# Reading the interface between a minibinder and an mRNA capping enzyme

The target was an mRNA capping enzyme adenylation domain-containing protein from teleost fish, possibly just one domain of it. Its site was a set of strands and neighbouring loops offering hydrophobic side chains, charged groups and exposed backbone.

Target sequence: MLINGKNEVHMIDRDNSVFHIANLEFPFRKDLRVHLANTLLDGEMIIDKVNGQPVPRYLIYDIIKFNGQPVGQCDFNIRLLCIEKEIISPRMEKMKTGQIDKTKEPFSVRNKPFFDIHAARKFRDSSKA

Starting binder: MFKYEEKPGTYVKIYEVDGEALVFFLYQPEDGEVGTLLMNAAVKDQEEFDKKYNEFVKKVEKR

This is the structural model for those sequences.
Amino acid sequence: MLINGKNEVHMIDRDNSVFHIANLEFPFRKDLRVHLANTLLDGEMIIDKVNGQPVPRYLIYDIIKFNGQPVGQCDFNIRLLCIEKEIISPRMEKMKTGQIDKTKEPFSVRNKPFFDIHAARKFRDSSKA
Amino acid sequence: MFKYEEKPGTYVKIYEVDGEALVFFLYQPEDGEVGTLLMNAAVKDQEEFDKKYNEFVKKVEKR
């Protein structure tokens, strides 16, 4: 997933197809009125079942660039914290206040849970698996 | 694989997810522009795909 320099959200699939995602925003933690730019996320689409209903989710498991800064060389645990603190939490705050309408988003955005210390120890395997 | 009649200004991306299909219905009325995700659906068979595809086509025809 790519957020470009014009605050436009794009999906890039494994075939390198690129398409625009409307109604999906990524506010900046330090000022929720500011949209993130020049941010590159790695993640996967899943289908969750909520009350027997399929719910598409984008699970973010890595971050390569954040707001113009290359962060892909940071330790894996630091990149996971960056995702939670800089990507997920600002969105949740705006949802809590009703400034993001979850029902109008094309899919849910979550961070991938990593409860296993082995995932942190074997970062290359988790990013490639 | 799902069967459907292609409509001008649209295209479909299909992704396998845990034995189901996640279908992205994309709207691209102008050549050379990036398509926009207009609608998506999780479908398990051709019948569910057809229902969602018809819904998508109606949305495009309103535009």
């Amino acid at each position: 997933m790519l957020i470009n320099g014009k605050n436009e959200v794009h999906m890039i699939d494994r075939d390198n197809s690129v398409f625009h995602i409307a109604n999906l925003e990524f506010p900046f933690r330090k000022d929720l009125r500011v949209h993130l730019a020049n941010t590159l996320l790695d993640g996967e689409m899943i289908i969750d079942k909520v009350n027997g209903q399929p719910v598409p989710r984008y699970l973010i498991y890595d971050i390569i660039k954040f707001n113009g800064q290359p962060v892909g060389q940071c330790d894996f645990n630091i990149r996971l914290l960056c995702i939670e603190k800089e990507i997920i939490s600002p969105r949740m705050e705006k949802m809590k206040t009703g400034q993001i309408d979850k029902t109008k988003e094309p899919f849910s955005v979550r961070n991938k849970p990593f409860f296993d210390i082995h995932a942190a120890r074997k970062f290359r395997d988790s990013s490639k698996a | 694989m799902f069967k459907y009649e292609e409509k001008p200004g649209t295209y479909v991306k299909i992704y396998e997810v845990d034995g189901e299909a996640l279908v992205f219905f994309l709207y691209q009325p102008e050549d050379g522009e990036v398509g926009t995700l207009l609608m998506n659906a999780a479908v398990k068979d051709q019948e569910e795909f057809d229902k969602k595809y018809n819904e998508f086509v109606k949305k495009v025809e309103k535009r």

The 63-residue binder faced the site with three strands and a loop. Each mutant was compared with the template, meaning the best design so far. All structures and binding outcomes here came from computer prediction, and none was measured.

## 1. F24Y, L37Y and A42L

Together, F24Y, L37Y and A42L were predicted to impair binding severely. In the template, binder F24 lay against target F19 and M45, L37 against target I21 and F107, and A42 against target I47 and P54. Added bulk and hydroxyl groups may have suited these nonpolar surfaces poorly, but the mutant could not be placed reliably enough to tell.

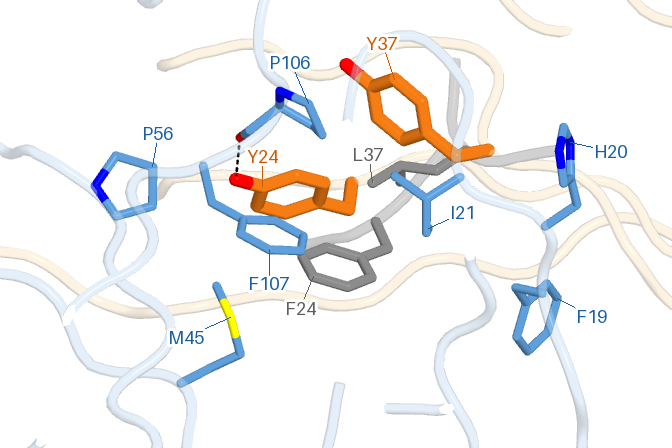
L37Y and F24Y near target F19, I21, M45 and F107, with old side chains gray, new ones orange and target residues blue. Only one of the repeated predictions is pictured each time, with dashes for its possible hydrogen bonds; a bond that most other predictions lack is treated as absent in the text.

## 2. L26F, N40A and E48D

With L26F, N40A and E48D, computed binding went up, and this mutant became the template. Binder N40 had hydrogen-bonded to the backbone of target P106. Alanine made a backbone-to-backbone bond there and also nestled against target P56 and F107.

Binder F26 still touched target F19, L37 gained a backbone bond to target A22, and position 48 stayed out of contact. Closer strand pairing may have helped, although no mutation was tested alone.

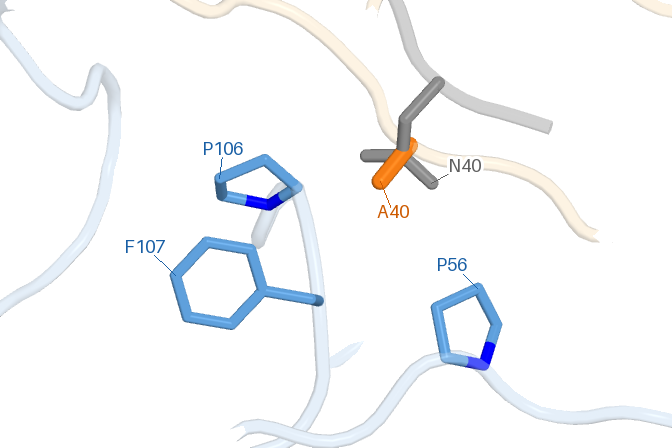
N40A beside target P56, P106 and F107.

## 3. V34L

V34L left computed binding essentially unchanged and was not kept. The binder's valine had touched target F19, whereas leucine touched target V18, apparently trading one hydrophobic contact for a comparable one.

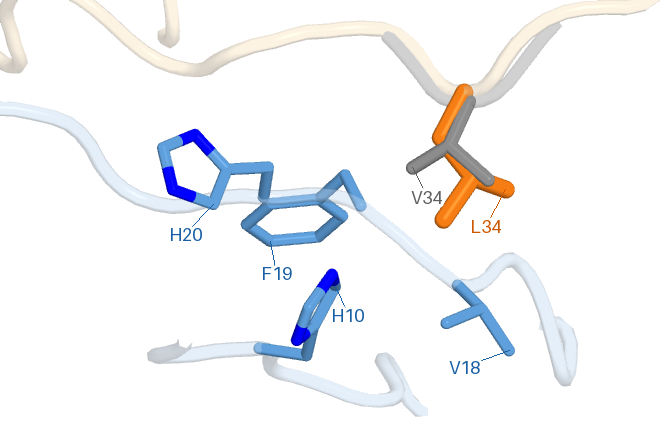
V34L with target H10, V18, F19 and H20.

## 4. V17A, F26Y and A40I

The mutant carrying V17A, F26Y and A40I underperformed badly in silico and yielded no trustworthy bound structure. Shortening binder V17 could have weakened its packing with target I46 and I47. Equally, tyrosine placed a hydroxyl where F26 had met target F19, and isoleucine added bulk near target P106, so the cause remained open.

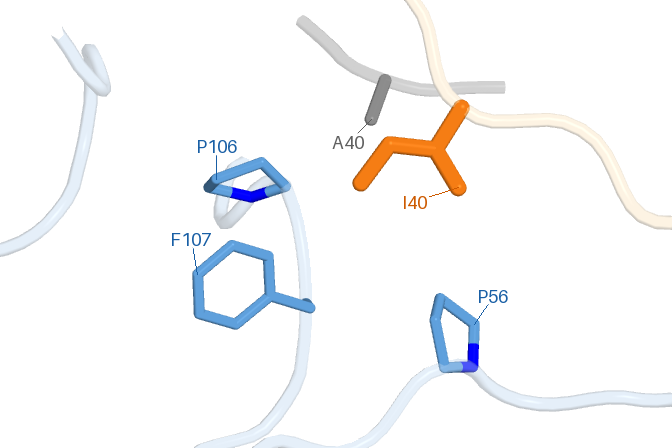
A40I and target P56, P106 and F107.

## 5. F24L, V34E and L38I

Computed binding went down with F24L, V34E and L38I. Binder F24 had covered target F19 and M45, but leucine only grazed M45. Binder E34 kept contact with target F19, reached V18 and H20, and hydrogen-bonded to target H10, while position 38 remained peripheral. Losing the aromatic ring plausibly outweighed these gains.

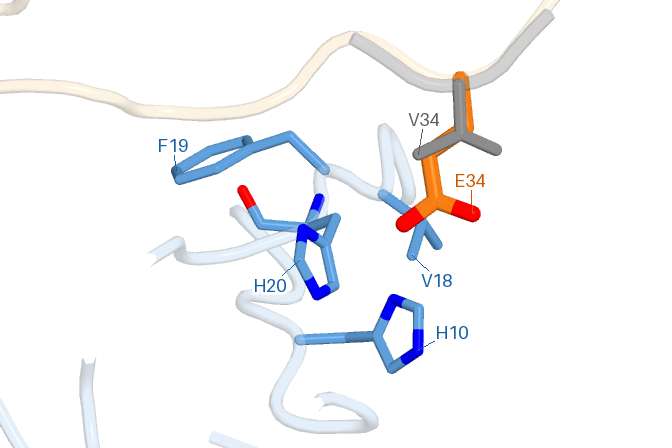
V34E among target H10, V18, F19 and H20.

## 6. F26I, G35P and A40N

F26I, G35P and A40N were predicted to impair binding as a group. Binder I26 still met target F19, and P35 preserved glycine's backbone bond to target H20. Asparagine at 40 bonded to the backbone of target P106 but gave up alanine's packing on target P56 and F107. Binder L37 also lost its bond to target A22, suggesting looser strand pairing.

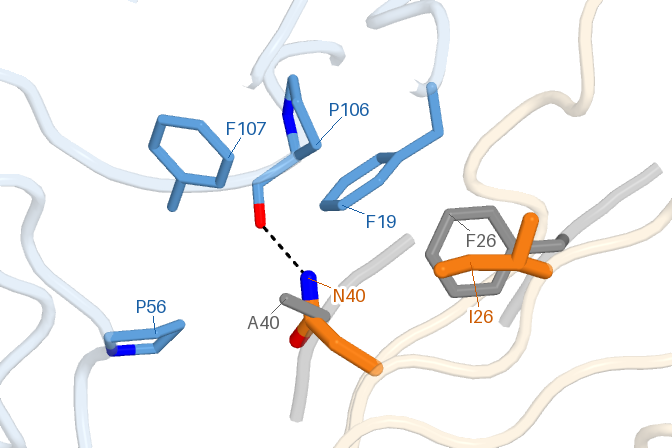
A40N and F26I with target F19, P56, P106 and F107.

## 7. G35P

On its own, G35P outperformed the template in silico and was carried forward. The proline retained the backbone bond to target H20 and added packing against target F19. Binder K13 also formed a salt bridge with target D15, and Y15 a hydrogen bond with target D13.

Proline restricts backbone motion, so it may have steadied the loop as well as supplying nonpolar surface. Its success alone pointed to F26I, A40N or both as the problem in mutant 6.

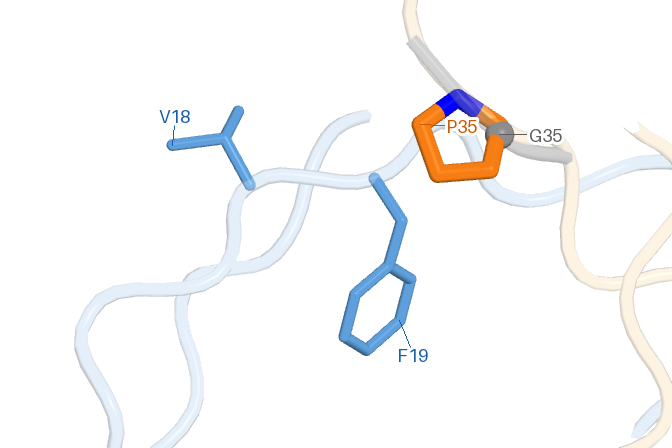
G35P next to target V18 and F19.

## 8. L37E, A40H and A42V

Combining L37E, A40H and A42V sent computed binding sharply down, and the binder shifted on the target. Binder L37 had packed against target F19, P106 and F107. Glutamate lost that packing, though it still bonded to the backbone of target H20 and A22.

Binder H40 touched only target P106, and V42 exchanged target I47 for P56. A charge in leucine's hydrophobic niche was a likely cost, but the other mutations may have contributed.

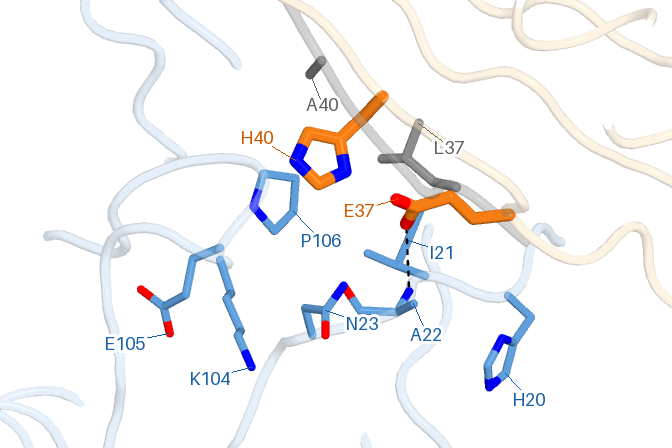
L37E and A40H near target H20, I21, A22 and P106.

## 9. V17E, V34T and T36Y

A large drop in computed binding followed V17E, V34T and T36Y. Binder V17 had rested on target I46 and I47, whereas glutamate scarcely reached I47, as might be expected of a charge facing hydrocarbon. Binder T34 touched target V18, F19 and H20, and Y36 kept target H20 but lost A22. Binder F24 also parted from target F19, so the disturbance extended beyond the mutated positions.

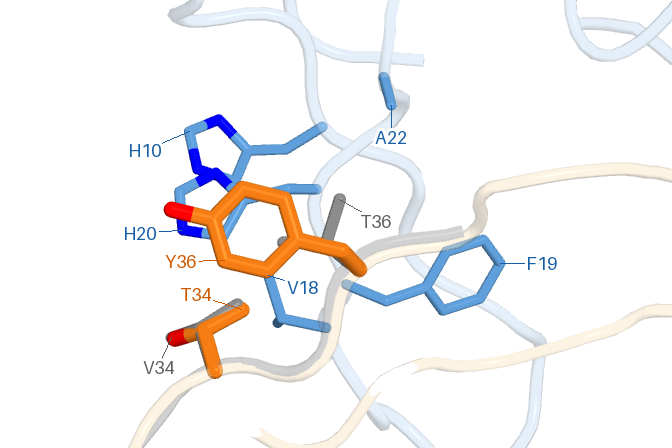
V34T and T36Y with target V18, F19, H20 and A22.

## 10. E20V

The single mutation E20V was predicted to impair binding. Binder E20 had packed against target I47 and formed a salt bridge with target K49. Valine touched target I47 and P54 but could not pair with the lysine. Binder K13 also lost its salt bridges to target D13 and D15. The added nonpolar contact apparently did not repay these losses.

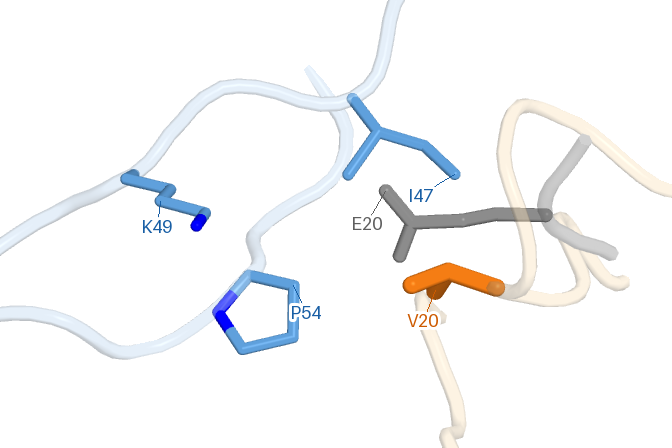
E20V beside target I47, K49 and P54.

## 11. T36N, L37D and A40I

This mutant, with T36N, L37D and A40I, fell far short of the template in silico. Binder positions 36 and 37 both lost steady contact with the target, including L37's backbone bonds to target H20 and A22. Binder I40 still packed on target P56 and F107 but lacked the bond to P106. Asparagine and aspartate are poor strand formers, which may explain the lost pairing.

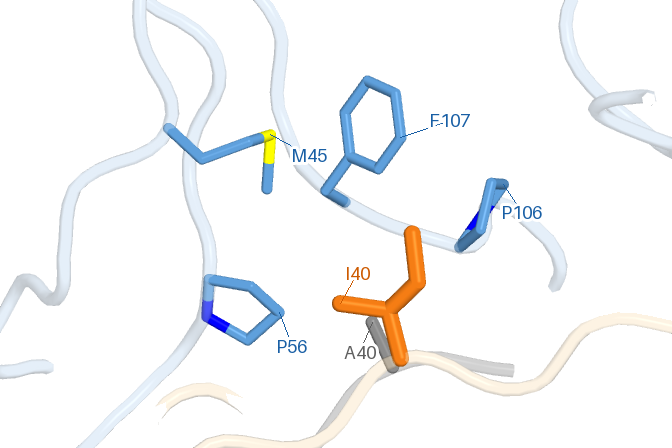
A40I with target M45, P56, P106 and F107.

## 12. F26I, T36Q and A40W

F26I, T36Q and A40W were predicted to impair binding greatly. Binder I26 remained on target F19, but Q36 gave up threonine's packing on target H20 and A22. Tryptophan at 40 touched target P56 and P106 while losing F107, and binder L37 lost its bond to target A22. The large ring may have wedged the strand away, although its effect was not isolated.

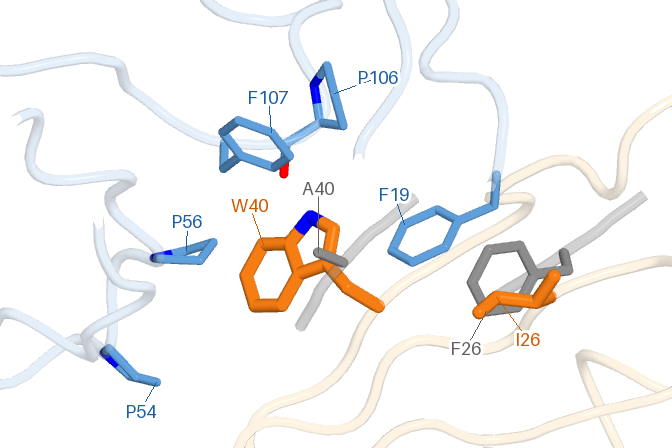
A40W and F26I near target F19, P56, P106 and F107.

## 13. M1Q, A41N and N54K

Computed binding rose with M1Q, A41N and N54K, making this the new template. Binder positions 1 and 54 had no steady target contact before or after, and position 41 merely brushed target P56 either way. Binder A40 even lost its contacts with target P56, P106 and F107. The contacts did not explain the gain.

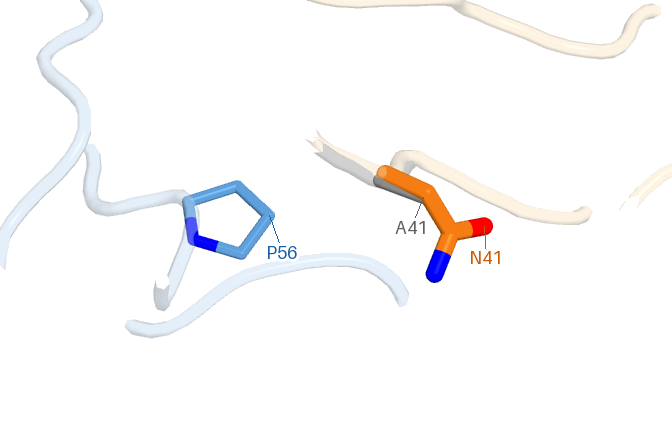
A41N near target P56.

## 14. T10V, D18N and A21P

T10V, D18N and A21P performed about level with the template in silico and were set aside. Binder positions 10 and 18 stayed clear of the target, and proline at 21, like alanine, only skimmed target I47. Binder P35 lost its packing on target F19 without an evident penalty.

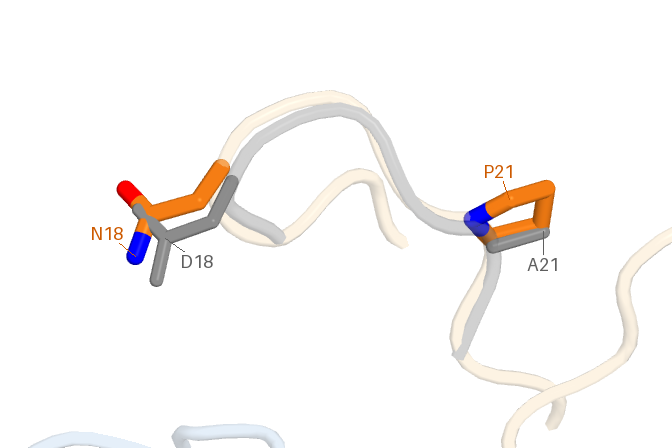
A21P and D18N, with no target residue close enough to be drawn.

## 15. E20V

Applied to the newer template, E20V again underperformed in silico. Valine kept the contact with target I47 but forfeited the salt bridge to target K49. Binder K13 lost target D15, and Y15 lost target D13. The same outcome in two backgrounds strengthened the case for a negative charge here.

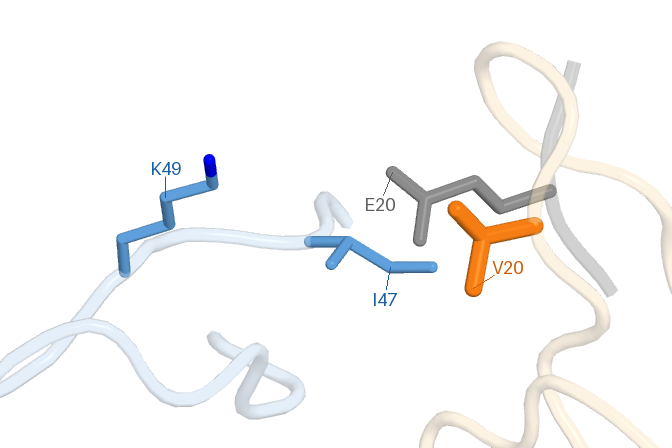
E20V with target I47 and K49.

## 16. A21P, G32A and N41A

A21P, G32A and N41A made no clear difference to computed binding, so the template stood. Binder positions 21 and 41 remained marginal to target I47 and P56, respectively, and position 32 stayed out of contact. Binder A40 regained its contacts while V34 lost target F19. Reverting position 41 without a clear cost suggested that A41N was not essential to mutant 13.

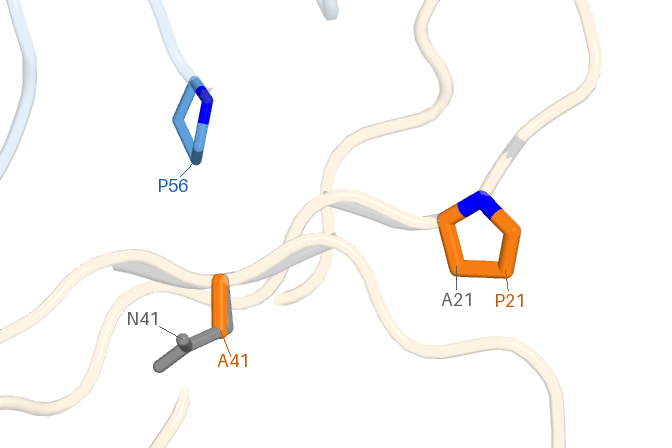
A21P and N41A, shown with target P56.

## What the predictions favored

The best design was mutant 13, which carried M1Q, L26F, G35P, N40A, A41N, E48D and N54K. It was predicted to bind far better than the starting binder, with a confidently modelled interface.

Final binder: QFKYEEKPGTYVKIYEVDGEALVFFFYQPEDGEVPTLLMANAVKDQEDFDKKYKEFVKKVEKR

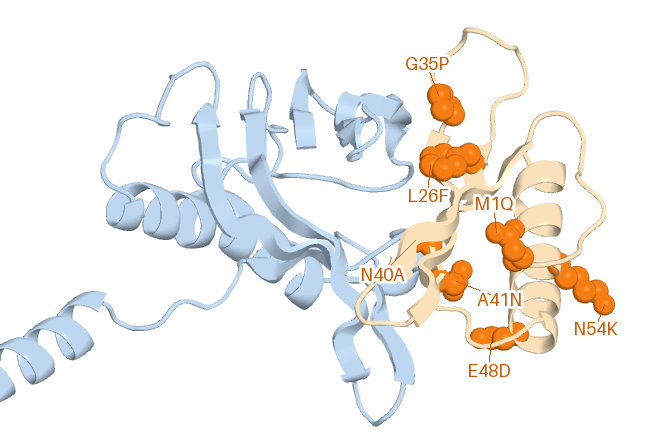
The whole final complex, with the target pale blue, the binder pale orange and side chains that differ from the start as orange spheres.

The predictions favored a binder strand paired with the backbone of target H20 and A22, with nonpolar side chains around target F19. Proline at binder position 35 had the most direct support, alongside threonine at 36, leucine at 37 and phenylalanine at 24 and 26. Position 34 accepted valine or leucine.

Target M45, I46, I47, P54 and P56 formed a further hydrophobic patch, covered by binder V17, L22, F24 and A42. Charges were favored where they had partners: binder E20 with target K49, and binder K13 with target D13 and D15, supported by Y15's hydrogen bond to target D13.

The predictions argued against removing the charge at binder position 20. More tentatively, because the mutations came in groups, they disfavored acids at 17 or 37, a smaller side chain at 24, larger ones at 36 or 42, and anything bigger than alanine at 40.